The target was a ubiquitin-like protease family profile domain-containing protein from Triticum.

Target sequence: MEKLMNPMLNHSDPANKLILQESNVGFSLLNASLVKMPVFKEKHWILITANFRAKIFDIMNPYYSADTFLPTISAVIYNFKVLFAATYGNSTSFNIGNFESRFVPAPKVNFRYDSGIFILQYVSKYKGLELQGFSNDDLQALRQKFLFEM

Starting minibinder sequence: DDDENEKLLKKFLKRMLKKSLEDEDLDEEEKKELKENVKILIAALLFSSGDEVYMIEYKIDGQIILTLFGVTKDDKGKIKEVLILQLIDDDDN

The two are predicted to dock like this:
């Protein structure tokens, strides 16, 4: 069961209603440009980003098909919308419920076990407009760097 | 500061790794691949988020909900980007 790796919290759970409050987290999401949410399911990673400048959710998928991920993507986006609105809805001039979603063109893995390091590159390189390309060869060197720094 | 952020990230990712390896359907090679991917994610959080790390833990209905926030700030100290990772674990016992 994949209940443990990055489903965005179920909005109906009482603890989830508090998770974004500044008194609980020590900071506020108000005025953030991007909120990046890596999601793990079925042995691979995908990145969902709330893009507040474009008022849309960006989805970056290291696989060619997202069909098995679509219900998970929808649930994460919905739960984030509900939690954000409950926490910040009176503090913003926009309605996050109206944000649509889109897939952003993104480099694809050659091997399924690389999706994690691809997500790291998506997080590092995506600034809200276009995701610049990168090669699989660059990632092998990066993998060794990260493992040594641990 | 940075030492405390590193401690929080390592603690979060130790739990994440432990829970990931409890999947009954994984063979030994798949467990090894998952362990390496989790370590890579730890390194990325330590390397790329950089500025501040926050962790919240709640226990409810026999579950532990652990949420980690990696916060990047602009040159003026305003929040620019937030990375959210979440782990939902069954309560021990």
């Amino acid at each position: 069961m994949e209940k443990l790796m990055n489903p965005m919290l179920n909005h109906s759970d009482p603890a989830n209603k508090l998770i974004l409050q500044e008194s609980n987290v020590g900071f506020s999401l108000l005025n953030a440009s991007l909120v990046k949410m890596p999601v793990f399911k079925e042995k691979h990673w995908i990145l969902i980003t709330a893009n507040f400048r474009a008022k849309i959710f960006d989805i970056m998928n290291p696989y060619y098909s997202a069909d098995t991920f679509l219900p998970t993507i929808s649930a994460v986006i919905y739960n984030f919308k509900v939690l954000f609105a409950a926490t910040y809805g009176n503090s913003t001039s926009f309605n996050i419920g109206n944000f649509e979603s889109r897939f952003v063109p993104a480099p694809k893995v050659n091997f399924r076990y690389d999706s994690g390091i691809f997500i790291l590159q998506y997080v590092s390189k995506y600034k809200g407009l276009e995701l610049q390309g990168f090669s699989n060869d660059d990632l092998q060197a990066l993998r060794q760097k990260f493992l040594f720094e641990m | 500061d940075d030492d405390e952020n590193e401690k929080l990230l390592k603690k979060f990712l130790k739990r994440m790794l432990k829970k990931s390896l409890e999947d009954e359907d994984l063979d030994e090679e798949e467990k090894k691949e998952l362990k390496e991917n989790v370590k890579i994610l730890i390194a990325a959080l330590l390397f790329s988020s950089g500025d501040e790390v926050y962790m919240i833990e709640y226990k409810i209905d026999g579950q532990i909900i652990l949420t980690l926030f990696g916060v990047t700030k602009d040159d003026k100290g305003k929040i620019k980007e937030v990375l959210i990772l979440q782990l939902i674990d069954d309560d021990d016992n």

Every structure and binding outcome here is a prediction drawn from a modeled interface, not a measurement.

With Lys39Glu/Leu85Arg, the binder ranked far below the starting design in predicted binding, so the start remained the baseline. Binder Lys39, in helix 2, had rested against target Leu147 and Met150, and Leu85, in strand 3, against target Pro38. Both mutations put new charges beside nonpolar surface, where shedding water is costly. That may explain the loss, but the variant could not be placed reliably on the target.

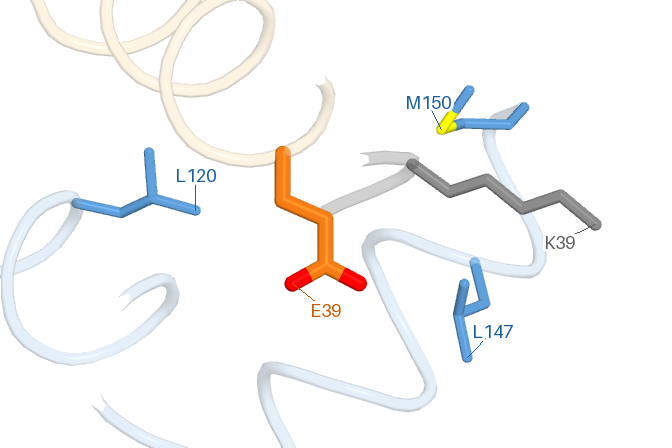
Lys39Glu laid onto the earlier pose near target Leu120, Leu147 and Met150, with the old side chain gray, the new one orange and target residues blue. Each close-up shows one of several predicted models, with close polar atoms joined by dashes; some don't hold up in repeat predictions, and the text doesn't count them.

For the Leu41Val/Tyr54Lys/Gln86Lys variant, the modeled interaction was essentially unaffected, and the baseline stayed. Val41 kept the helix 2 contact with target Trp45. In a shifted pose, Lys54 in strand 1 gave up the tyrosine's packing against target Gly26 and Phe27, while Lys86 in strand 3 lost hydrogen bonds to target Asn6 and Leu9. The contacts did not explain why these losses cost so little.

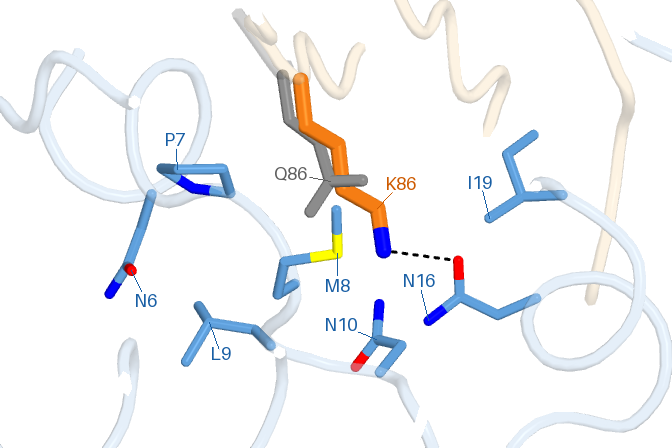
Gln86Lys beside target Asn6, Pro7, Met8 and Leu9.

Evaluating Leu85Ile suggested better predicted binding, and this variant became the baseline. The strand 3 leucine had touched target Pro38, whereas the isoleucine had no lasting partner. Binder Glu33 gained contact with target Phe40, but binder Lys39 and Asp90 parted from target Leu147 and Lys3, respectively. The contacts offered no clear reason for the gain; β-branched isoleucine may simply have suited the strand better.

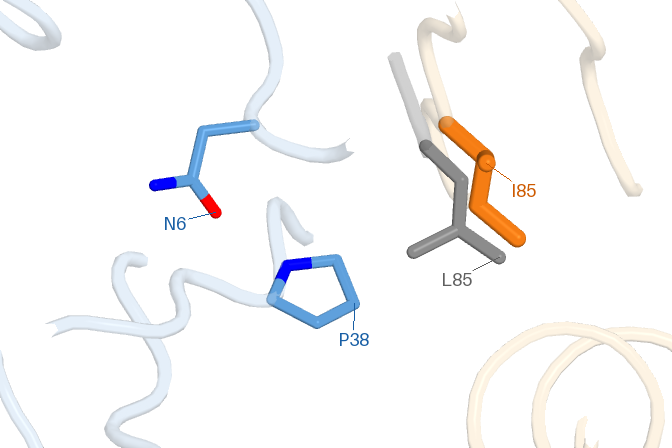
Leu85Ile with target Asn6 and Pro38.

With Tyr54Asp/Glu81Asp/Leu87Phe, the binder was predicted to bind far less tightly, and the variant was dropped. Binder Glu81, in strand 3, had formed salt bridges with target Lys36 and Lys127, while Tyr54 had covered target Val25 to Phe27 and Leu87 had met target Met5. The variant docked differently, with Asp54 at target Ser124, Asp81 at the target's N-terminus and Phe87 at target Asn31 and Ala32. Losing an aromatic ring while shortening an acidic side chain may have undermined the original arrangement.

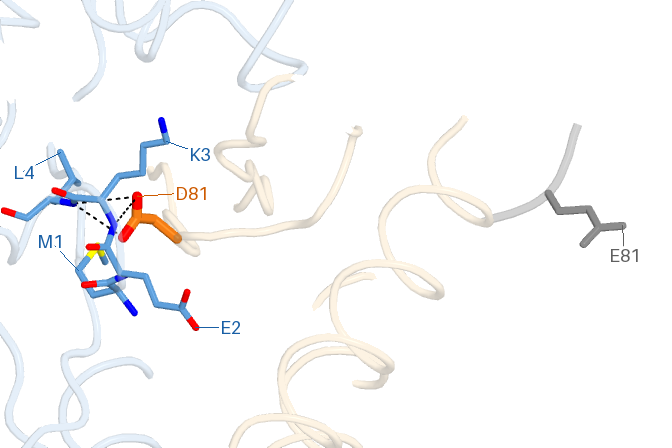
Glu81Asp near target Met1 to Leu4, with the old binder laid onto the new pose.

Once Val38Leu/Ala44Leu/Leu83Val was introduced, the computed interaction strengthened, and all three mutations were carried forward. In helix 2, Ala44 had only grazed target Leu120 and Val123; leucine packed against both and reached target Pro38 and Trp45. Val83, in strand 3, kept target Lys36 and Pro38 but let go of Val123, and binder Leu38 merely brushed target Met1. Filling a hydrophobic hollow from position 44 was the likeliest benefit, although no variant isolated it.

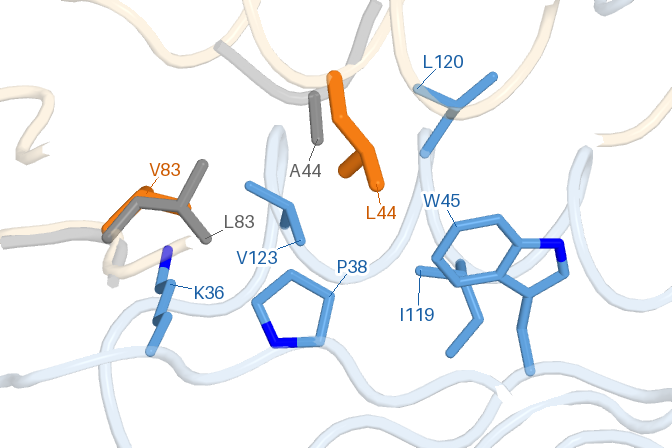
Ala44Leu/Leu83Val among target Lys36, Pro38, Trp45, Leu120 and Val123.

The effect of Asn37Glu/Leu87Asp was to lower predicted affinity sharply, and the baseline was retained. Binder Asn37, in helix 2, had hydrogen-bonded to target Trp45 and touched target Met1 and Phe40; glutamate kept only the Phe40 contact. Position 87, in strand 3, made little contact before or after. The lost hydrogen bond and a charge in largely nonpolar surroundings were plausible causes, though aspartate is also a poor strand former.

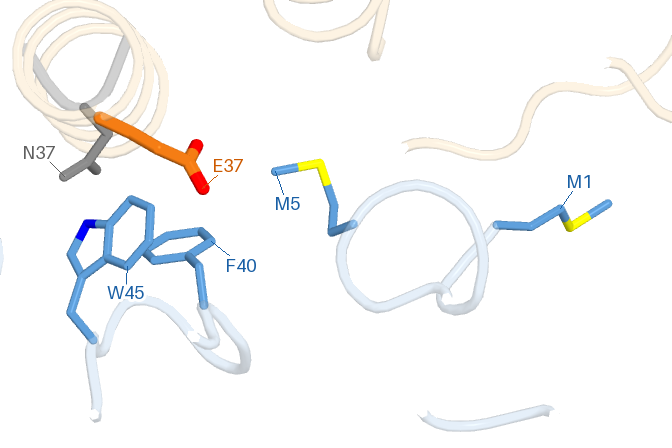
Asn37Glu with target Met1, Met5, Phe40 and Trp45.

With Leu41Phe/Phe47Leu, both in helix 2, the binder ranked below the baseline in predicted binding and was set aside. Phe41 kept the leucine's contact with target Met5 but lost Trp45. Binder Phe47 had lain against target Phe146 and Phe148, whereas Leu47 met target Leu120 instead. Since both positions stayed hydrophobic, shape and aromatic packing probably mattered more than nonpolar character alone.

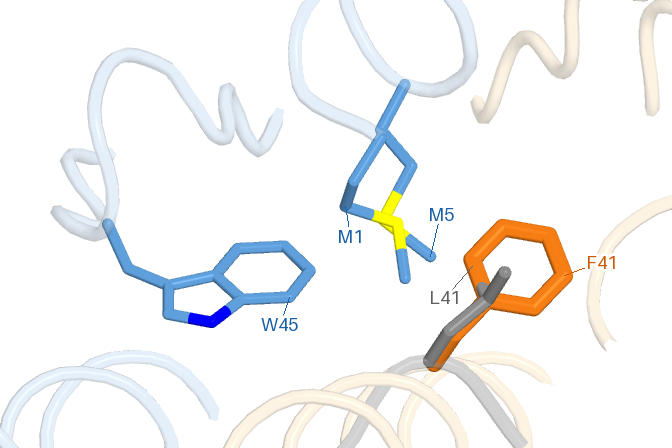
Leu41Phe with target Met1, Met5 and Trp45.

In the Ala43Tyr/Val82Tyr variant, the modeled interaction suffered badly, and neither mutation was kept. Tyr43, in helix 2, added target Phe146 to its contact with Leu120. Tyr82, in strand 3, preserved backbone pairing with target Leu34 and Lys36 and also reached target Ser28, Ala32 and Val35. Elsewhere, however, binder Glu33 lost its salt bridge to target Arg112, Ile40 left target Leu147, and Val71 left target Phe27. The bulky rings may have gained their contacts by prying other parts of the interface apart.

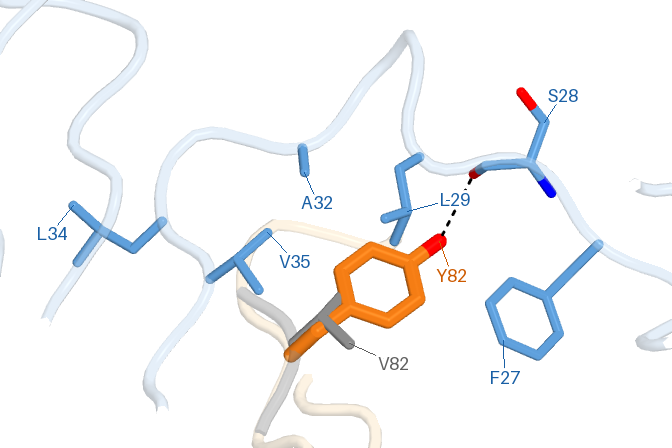
Val82Tyr among target Phe27, Ser28, Leu29, Ala32 and Val35.

Modeling Leu38Trp suggested about unchanged binding, so leucine stayed. The larger helix 2 side chain settled against target Met1, which leucine had only skimmed, and binder Tyr58 gained contact with target Ala15. Extra packing against a chain terminus, often a mobile region, was apparently worth little.

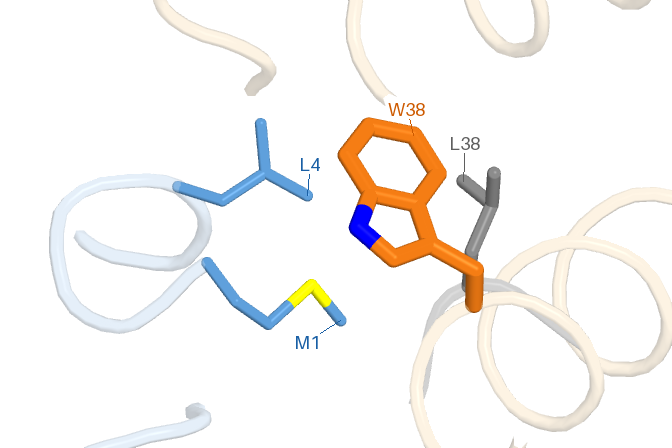
Leu38Trp beside target Met1 and Leu4.

With Leu34Asp/Tyr58Lys, the binder was predicted to bind more tightly and became the baseline. Binder Leu34, in helix 2, had packed against target Met1, which aspartate scarcely reached. Tyr58, in strand 1, had touched target Ile19 and hydrogen-bonded to target Asn24, while lysine found no stable partner. Contacts were only lost, so they did not explain the improvement, but they showed that neither original side chain was essential.

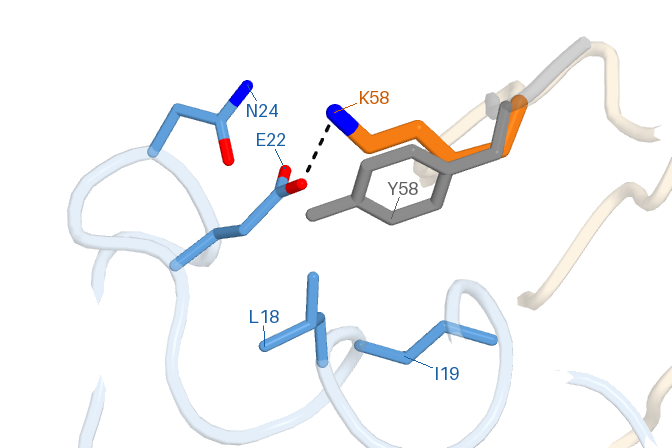
Tyr58Lys near target Leu18, Ile19, Glu22 and Asn24.

Once Leu41Val/Ala43His/Ile88Lys was introduced, the computed interaction weakened greatly, and the variant was discarded. Val41 lost the packing against target Met1 and Met5, and His43 placed a larger, polar ring against target Leu120 and Phe146. In strand 3, Lys88 lost both backbone pairing with target Leu4 and contact with target Asn6. The pose shifted, and salt bridges to target Arg112 and Arg143 broke. Leu41Val had been tolerated in an earlier combination, which pointed tentatively to positions 43 and 88.

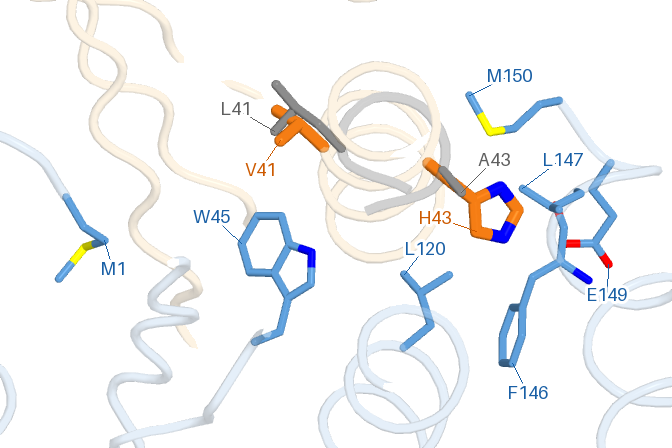
Ala43His/Leu41Val with target Met1, Trp45, Leu120 and Phe146.

Tyr54Lys/Ile60Glu/Gln86Lys lowered the expected affinity, and the baseline stood. Lys54 retained target Phe27 but not Gly26, and Lys86 still touched target Leu9 while trading a hydrogen bond there for one with target Asn6. In strand 1, Ile60 had rested on target Ala15, whereas glutamate lay close to target Asp13. Repulsion between these acids was a reasonable suspect, since both lysines had been tolerated before, albeit in a different background.

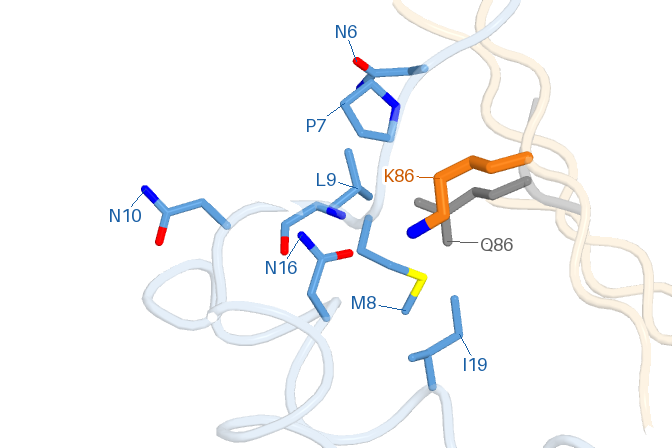
Gln86Lys alongside target Asn6 to Asn10, Asn16 and Ile19.

With Lys10Arg, the binder ranked alongside the baseline in predicted binding, and the mutation was not adopted. Neither side chain at this helix 1 position made persistent contact with the target, so exchanging one positive charge for another presumably left the interface undisturbed.

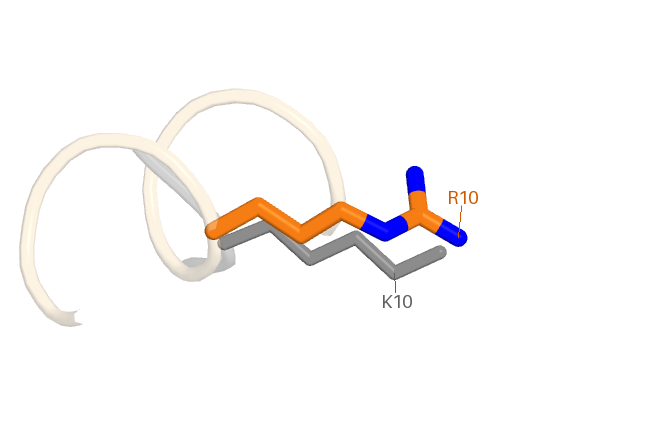
Lys10Arg, with no target residue near enough to be drawn.

The modeled interaction of the Lys19Arg variant was also about unaffected, and lysine was retained. Binder Lys19, in helix 1, had leaned on target Leu4, which arginine touched only lightly. The charge was conserved, and the loosened contact seemed to matter little.

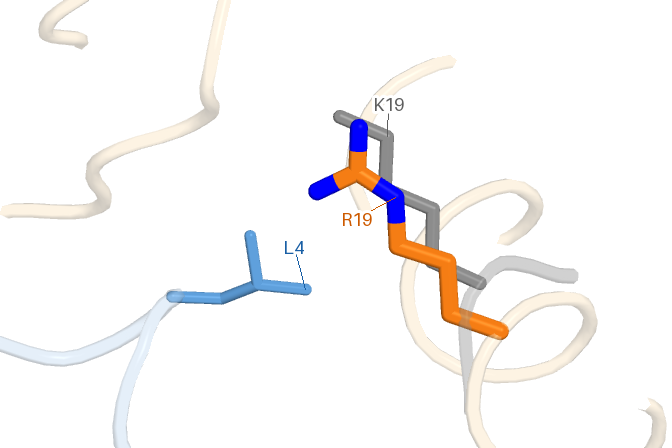
Lys19Arg beside target Leu4.

Evaluating Lys80Thr suggested no real change in predicted binding, and the baseline was kept. This strand 3 position formed backbone hydrogen bonds with target Ser33 and Leu34 with either side chain, although neighboring binder Ile79 lost contact with target Ala32. Recognition through the main chain probably accounted for the tolerance.

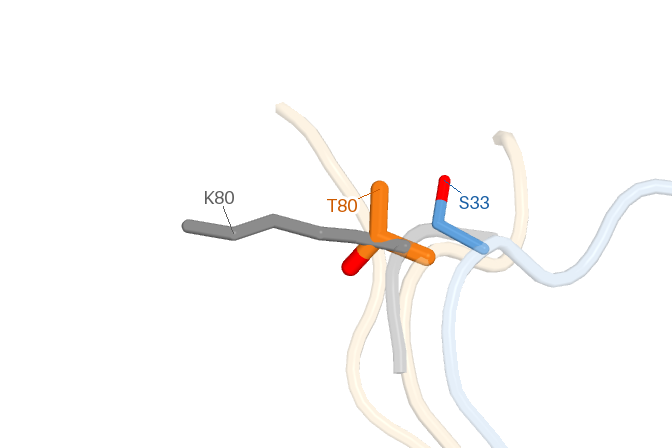
Lys80Thr beside target Ser33.

With Glu33Tyr/Phe69Val/Val82Phe, the binder was predicted to hold the target far less tightly, and the variant was rejected. In helix 2, Tyr33 exchanged the salt bridge with target Arg112 for packing against target Phe111 and Tyr113. In strand 2, Phe69 had engaged target Leu20 and Phe27, but valine hardly reached the latter. Phe82 added target Ala32 and Val35, as tyrosine had, and the pose shifted. Lost charge pairing, lost packing and crowding could each have contributed.

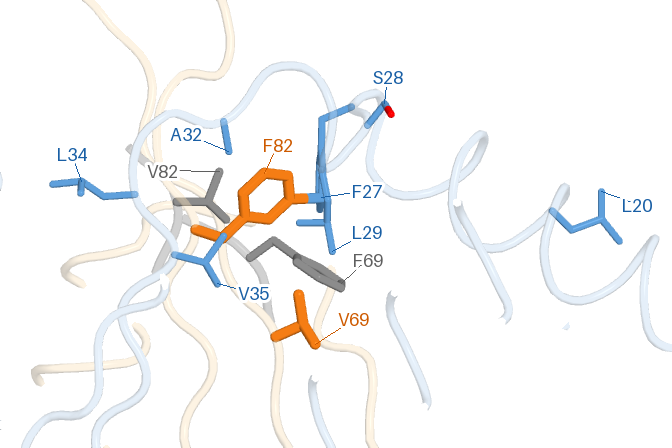
Val82Phe/Phe69Val among target Leu20, Phe27, Leu29, Ala32 and Val35.

The best design overall carried Leu34Asp/Val38Leu/Ala44Leu/Tyr58Lys/Leu83Val/Leu85Ile and ranked far above the start in predicted binding, with a confidently modeled interface.

Final sequence: DDDENEKLLKKFLKRMLKKSLEDEDLDEEEKKEDKENLKILIALLLFSSGDEVYMIEKKIDGQIILTLFGVTKDDKGKIKEVVIIQLIDDDDN

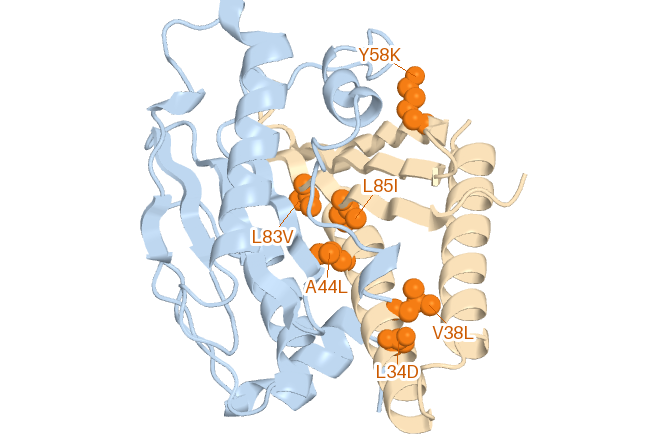
The whole final complex, with the target pale blue, the binder pale orange and side chains that differ from the start as orange spheres.

Against this target, the predictions favored a hydrophobic helix face together with a paired strand. On binder helix 2, that meant aliphatic Ile40 and Leu44 against the target patch around Trp45 and Leu120, Leu41 by target Met5, a small Ala43, and aromatic Phe47 against target Phe146 and Phe148. Polar partners bordered this face: neutral Asn37 for target Trp45, and acidic Glu33 and Glu36 for target Arg112 and Arg143.

On binder strand 3, the favored design paired the backbone of positions 80, 82 and 84 with target Ser33, Leu34 and Lys36, and that of Ile88 with target Leu4. It had β-branched side chains from 82 to 85 and Glu81 reaching target Lys36 and Lys127. In the other strands, aromatic Phe69 covered target Leu20 and Phe27, and nonpolar Ile60 met target Ala15.

The predictions disfavored variants with rings at binder positions 43 or 82, acids at 37, 39 or 60, or positive charges at 85 or 88, although each of these came with other mutations. Added contacts alone were a poor guide: the predictions favored side chains that fitted the available space.